# A nanobody against a DUF5611 domain-containing protein

The target was a DUF5611 domain-containing protein from a Methanomassiliicoccales archaeon.

Target sequence: MMEYDIKRGHFKNIESDGLKDMLTEFFGGYQEDGDTLIANYGAMIEMRVKVLSKSSLVVETKTDTNVSDDVAMDTIRKFNKFLESATGLNSKQRRDRLSKKAKEGKL

Starting nanobody, numbered sequentially along the chain: QVQLQESGGGLVQAGGSLRLSCTVSGRIFILSNMGWFRQAAGKGREFVAAMNNAEGFPYHTDSVKGRFTISKDSAKNTMYLQMNSLKPEDTAVYYCAHDGRLTIVTKEEDYDNWGQGTQVTVSS

Modelled complex:
Amino acid sequence: MMEYDIKRGHFKNIESDGLKDMLTEFFGGYQEDGDTLIANYGAMIEMRVKVLSKSSLVVETKTDTNVSDDVAMDTIRKFNKFLESATGLNSKQRRDRLSKKAKEGKL
Amino acid sequence: QVQLQESGGGLVQAGGSLRLSCTVSGRIFILSNMGWFRQAAGKGREFVAAMNNAEGFPYHTDSVKGRFTISKDSAKNTMYLQMNSLKPEDTAVYYCAHDGRLTIVTKEEDYDNWGQGTQVTVSS
């Protein structure tokens, strides 16, 4: 389970149906389990995503690791594009924020 | 499905270094989350470090940060744990582990596959 920062001012894009629309766009749909949204795509058997606060998104994933490299790379690309859309932060910005938290002891 | 084998453990004096290796049968899958755990005598297994390809980000627990470095060599299907400035409290059996999550995870229960372990003993 990983907690991702949501860029300041970005929450308005995911509130209400925004996150559900993104799951449909990137993964073709979603299911609901309480306040958690569930999707699958390619090698990603299950992604569980929950808005923790206006500044935080929680994601947990499970994959079939025994797939072709092409399926794996497409899955990673879609996952990272979804996270960028949902958080407003690209992969480098997400890594930089996680690295800063680790240096500060906040993980 | 995935088989892991640790090596590189042994006896070392405090302040010394060791490099642990984890060889993966077949290949390290692109979707793999790879981790190191350790278990001191009479204690539970605790998280040490992890990395995965989706995030491209290694993570180390606070007690080893700055001293231990996780890395990999995909051509050799091998993950490494470089351990520097070793302390007696680092004495443990070290395990490598594998999981198929796209995000880094730190909990023992999140890892599906485990090696047999390698003993590291740090003498004072």

All structures and effects described here are computational predictions, with no experimental confirmation.

## CDR3 beside the target's strands

The first candidate was L102→Y + T103→A, in the binder's CDR3. L102 had nestled among target M44, T61, T63 and F79, with a backbone hydrogen bond to T61, while T103 lay against target M2, Y4 and F79. Predicted binding was greatly reduced. The candidate could not be placed reliably on the target, and neither replacement could be blamed alone.

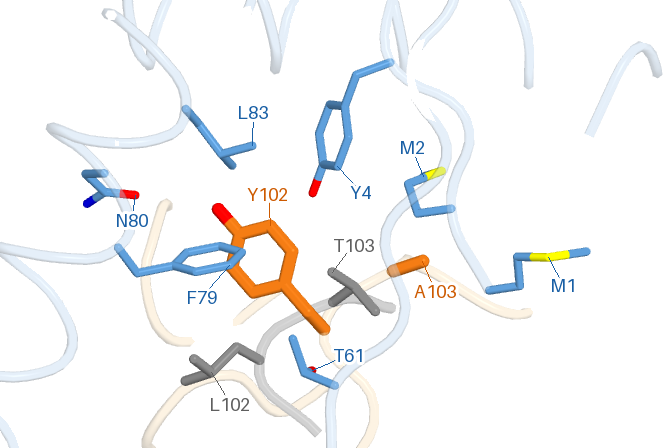
L102→Y + T103→A near target M2, Y4, T61 and F79, with old side chains in gray, new ones in orange and target residues in blue. Here and below, any dashes link polar atoms that lie close in one sampled model; the discussion ignores those that don't recur across predictions.

Next came I104→L, at a binder residue that only grazed target M2. Predicted binding was essentially unchanged, and the starting design remained the running best. Leucine grazed M2 too, as might be expected of a conservative swap at the margin. Elsewhere, binder R27 and L31 lost contact with target V67 and T65, respectively.

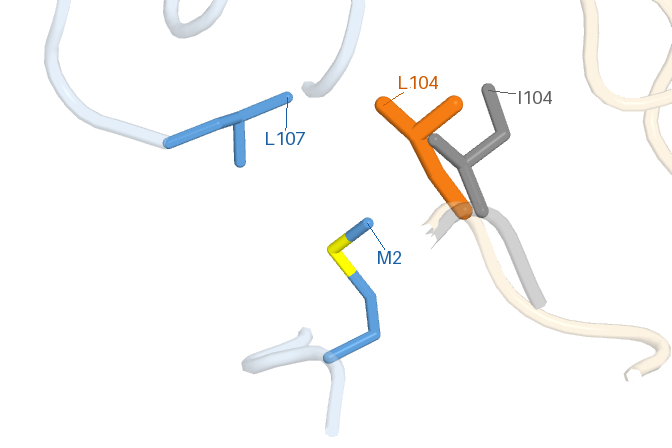
I104→L beside target M2 and L107.

L102→W put the largest side chain where the binder's leucine had met target M44, T61, T63 and F79. The predicted effect was negative. No dependable binding arrangement emerged, perhaps because the indole was too bulky for the space.

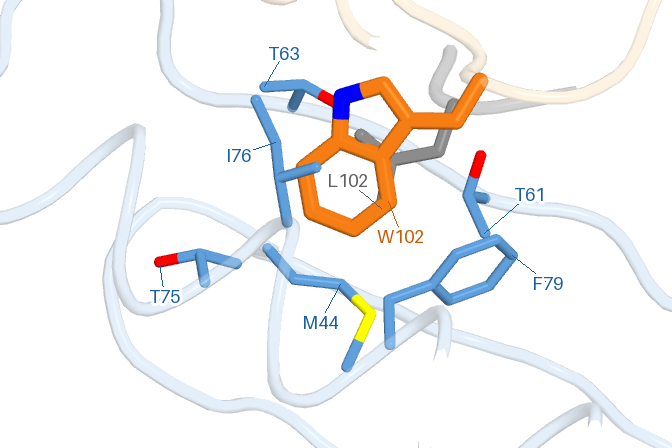
L102→W among target M44, T61, T63 and F79.

L102→F offered the same target pocket a smaller, entirely nonpolar ring. This also reduced predicted binding and left the binder's position uncertain. Hydrophobicity alone seemed insufficient: a flat, rigid ring may not fit where branched leucine did.

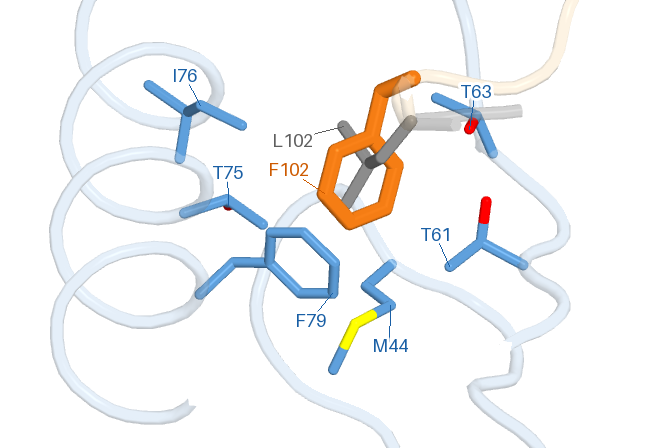
L102→F with target M44, T61, T63 and F79.

## CDR1 and the surface around target D69

R27→E + F29→I changed the binder's CDR1. R27 had formed a salt bridge with target D69 and a hydrogen bond to the backbone of target V67, whereas F29 had no consistent partner. Predicted binding was reduced, and the modelled complex was unreliable. Putting a negative charge near D69 was a plausible cause, although the pair did not isolate it.

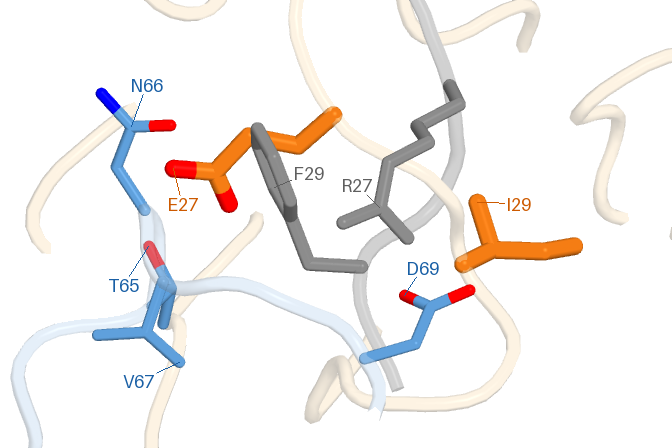
R27→E + F29→I, laid onto the earlier design's pose, near target T65, V67 and D69.

L31→R replaced a binder leucine that rested against target T65, A72 and I76. The predicted effect was negative, with no well-defined placement. This largely nonpolar patch probably could not compensate for stripping water from a charged side chain.

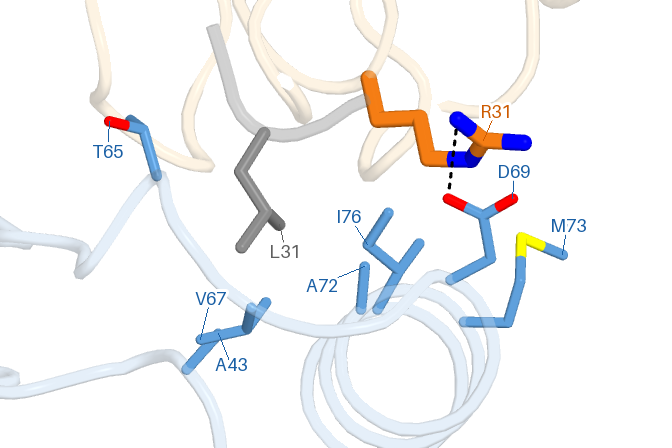
L31→R near target T65, A72 and I76.

## The CDR2 and CDR3 contact patches

In Y59→I + L102→F, the binder gave up a CDR2 tyrosine touching target A102, along with the leucine in the target's M44 and F79 pocket. Predicted binding was reduced, and the arrangement was again uncertain. Since L102→F had been unfavorable alone, this revealed little about position 59.

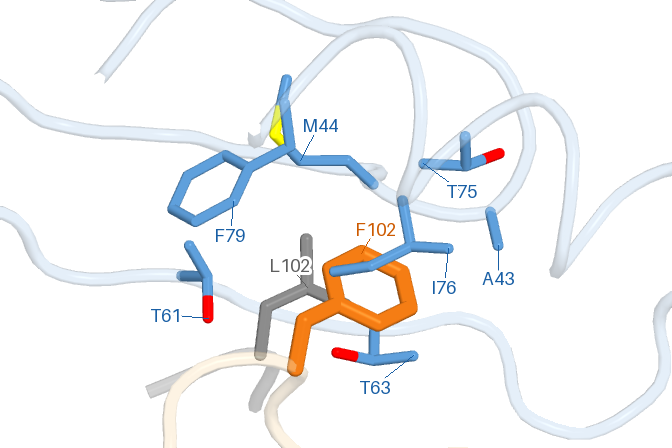
L102→F, from the paired candidate, among target A43, M44, T61 and F79.

L102→Q brought a polar amide to the binder position that contacted target M44, T61, T63 and F79. The predicted effect was strongly negative. No trustworthy complex was obtained. Glutamine is close to leucine in size, so the likely problem was burying an amide against methionine and phenylalanine.

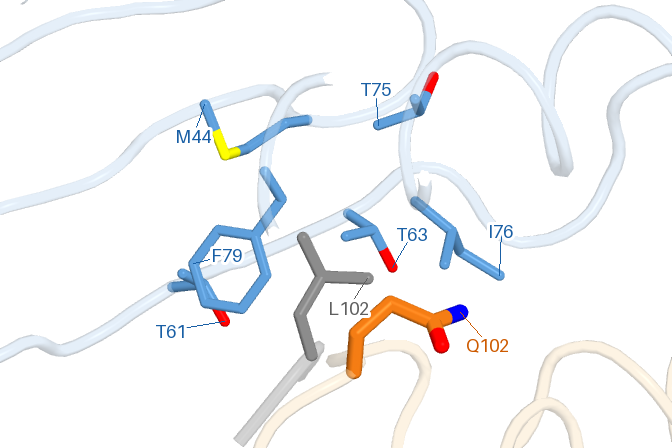
L102→Q, laid onto the earlier design's pose, with target M44, T61, T63 and F79.

T103→S removed a methyl group from the binder residue lying against target M2, Y4 and F79. Predicted binding was about unchanged, and the replacement was not kept. Serine lost F79 but retained M2 and Y4, adding a hydrogen bond to Y4, so gains and losses may have balanced. Binder Y59 also reached target S99, while binder R27 lost its bond to target V67.

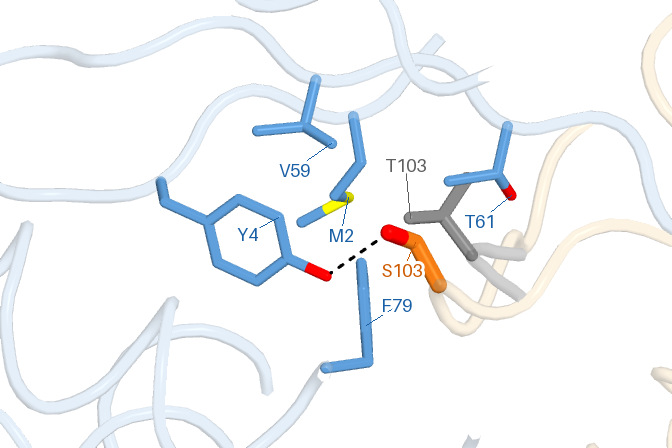
T103→S beside target M2, Y4 and F79.

F57→D + G100→K altered both loops. Binder F57 had leaned on target R95 and S99, and binder G100 had hydrogen-bonded through its backbone to target T63. The pair reduced predicted binding and gave no clear binding mode. Losing the ring or crowding the close backbone contact could each have been responsible.

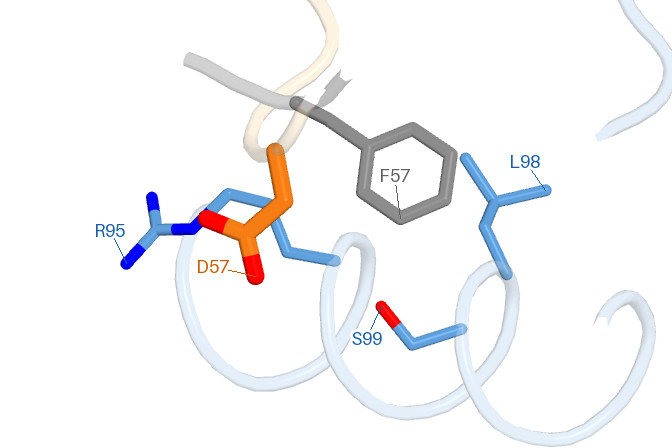
F57→D, laid onto the earlier design's pose, near target R95, L98 and S99.

R101→H changed a binder arginine that only brushed target E60 and T61. The predicted effect was negative, and the binder could not be positioned with confidence. Such slight contacts did not explain the result, though a ring may sit awkwardly so close to the target's strand.

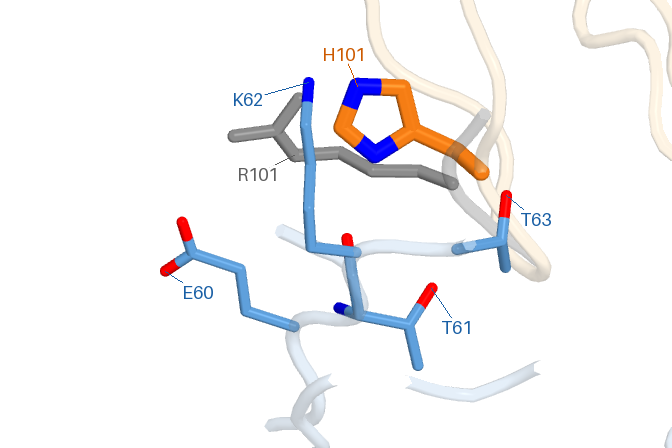
R101→H alongside target E60, T61, K62 and T63.

L102→G removed the binder's side chain from among target M44, T61, T63 and F79. Predicted binding was sharply reduced, with no reliable placement. Glycine could in principle still make the backbone bond, so the loss probably reflected an empty pocket and a floppier loop.

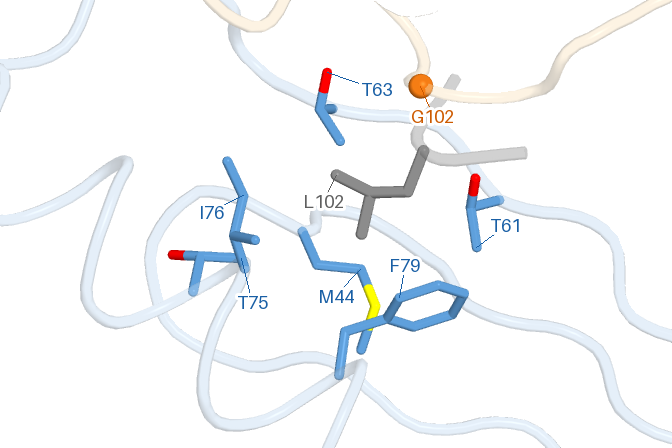
L102→G, laid onto the earlier design's pose, facing target M44, T61, T63 and F79.

## CDR2 near the target's C-terminal helix

G56→D + I104→L was made on the starting design, still the running best. Binder G56 had only fleeting contact with target R95, as did binder I104 with target M2. Predicted binding was greatly improved, and this became the running best.

D56 still only skimmed R95, and L104 now skimmed target L107. In CDR1, binder I30 traded target D69 for M73 and I76, and binder L31 traded target T65 for A43. Because I104→L alone had been neutral, the gain pointed to G56→D, by itself or in combination. Aspartate may have been attracted to the positively charged helix around R95, or may have steadied the loop, but its direct contacts did not account for so large an effect.

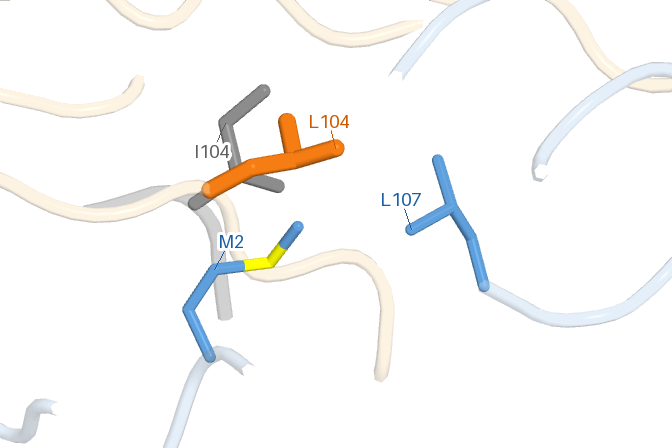
I104→L, from the paired candidate, near target M2 and L107.

F57→Y + L104→V followed. In the new running best, binder F57 lay against target R95, L98 and S99, and binder L104 was just within reach of target L107. The predicted effect was large and negative. Tyrosine kept R95 and L98 but lost S99, while valine made marginal contact with target M2 and L98. These modest shifts did not explain the size of the drop or show which replacement caused it.

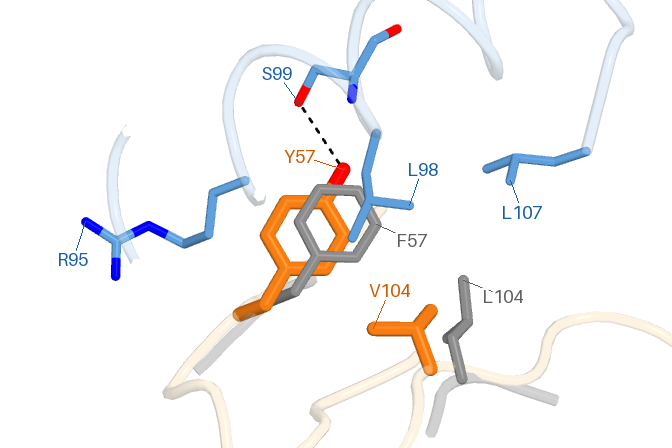
F57→Y + L104→V with target R95, L98, S99 and L107.

F57→G took away the binder's ring from target R95, L98 and S99, with no other replacement. Predicted binding was greatly reduced, and the complex became poorly defined. The ring probably supplied important nonpolar contact with the helix, although glycine's flexibility may have added to the loss.

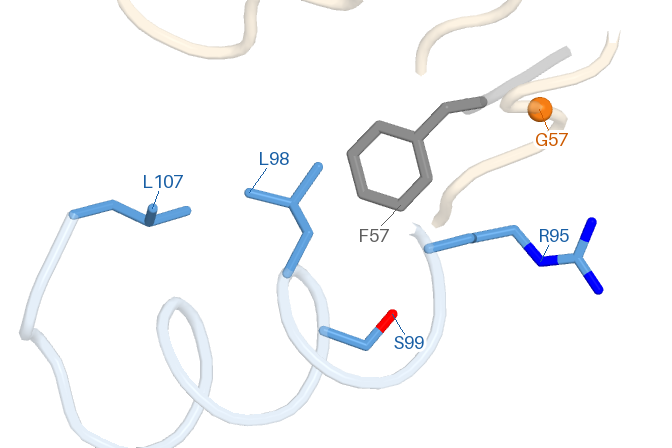
F57→G opposite target R95, L98 and S99.

## Along the target's T61 to T65 stretch

F29→S + R101→S exchanged two large binder side chains for serines. F29 had lacked a steady target partner, and R101 had only grazed target T61. Predicted binding was improved, and the pair was carried into the running best.

S29 now touched target T65. S101 hydrogen-bonded to both the side chain and backbone of target T61, and through its own backbone to target T63. Binder L31 gained contact with T63 and T65, including a backbone bond to T63, while binder I28 lost T65 and binder I30 lost target A72 and M73. A small hydroxyl side chain may have suited the strand better than arginine or histidine, but the credit could not be divided between the serines.

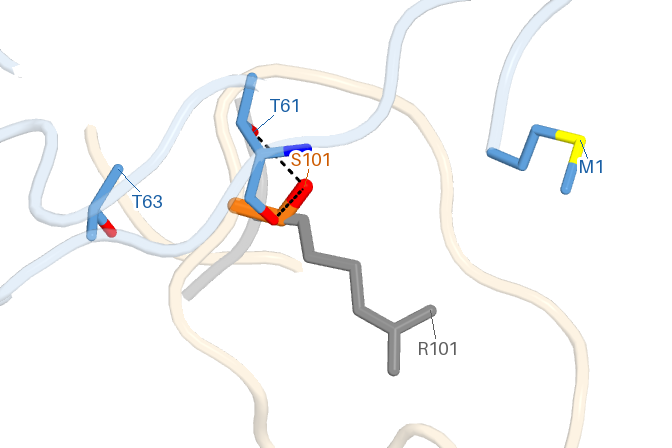
R101→S beside target M1, T61 and T63.

L102→V shortened the binder side chain that reached target M44, T61, T63 and F79. The predicted effect was negative. Valine kept T61, the backbone bond and F79, but lost M44 and T63, and a new hydrogen bond from binder T103 to target T61 did not compensate. Valine was apparently too short to fill the pocket.

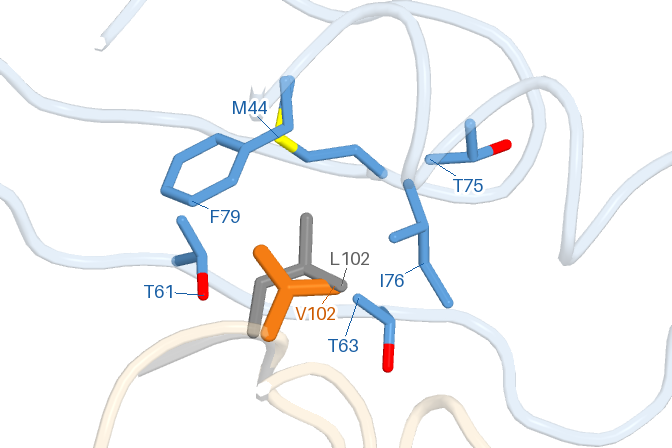
L102→V among target M44, T61, T63 and F79.

D99→V replaced a binder aspartate that touched target K62 and formed a salt bridge with it. Predicted binding was improved, and the candidate became the running best. Valine had no steady target contact. Binder T103 gained hydrogen bonds to the side chain and backbone of target T61 while losing target F79, and binder D110 lost its backbone bond to K62. The gain was probably indirect: valine favors extended backbones and may have helped CDR3 align with the strand, outweighing the salt bridge.

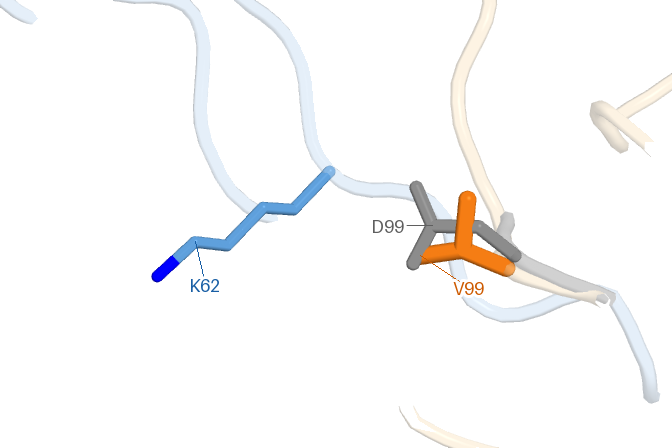
D99→V near target K62.

## The interface as a whole

The overall best carried F29→S + G56→D + D99→V + R101→S + I104→L. Its predicted binding was greatly improved over the start, and its interface was modelled with confidence.

Final sequence: QVQLQESGGGLVQAGGSLRLSCTVSGRISILSNMGWFRQAAGKGREFVAAMNNAEDFPYHTDSVKGRFTISKDSAKNTMYLQMNSLKPEDTAVYYCAHVGSLTLVTKEEDYDNWGQGTQVTVSS

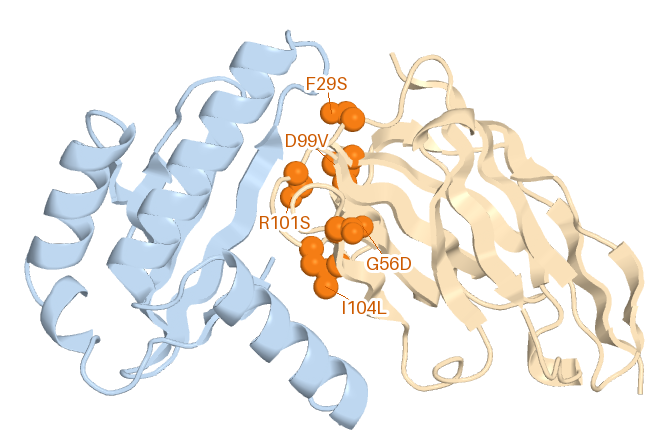
The final complex, with the target in pale blue, the binder in pale orange and side chains that differ from the start as orange spheres.

The predictions favored a CDR3 hydrogen-bonded along target T61 and T63, using binder G100, S101 and a small hydroxyl residue at 103, supported by valine at 99. At binder position 102 they favored leucine in the target's M44 and F79 pocket, over every aromatic, polar or smaller alternative tested.

In the binder's CDR2, they favored phenylalanine at 57 against target L98, S99 and L107, with aspartate at 56 near target R95. Binder E55 bonded to target Y4 and binder Y59 met target A102 and L107, though neither was tested alone. In CDR1, they favored nonpolar L31 against target A72 and I76, and the best design kept binder R27 paired with target D69 and had serine at 29.

The binder changes to avoid, by these predictions, were resizing L102, stripping the ring from F57, and introducing arginine at 31 or histidine at 101. Reversing the charge at 27 also looked risky, although it was tested only in a pair.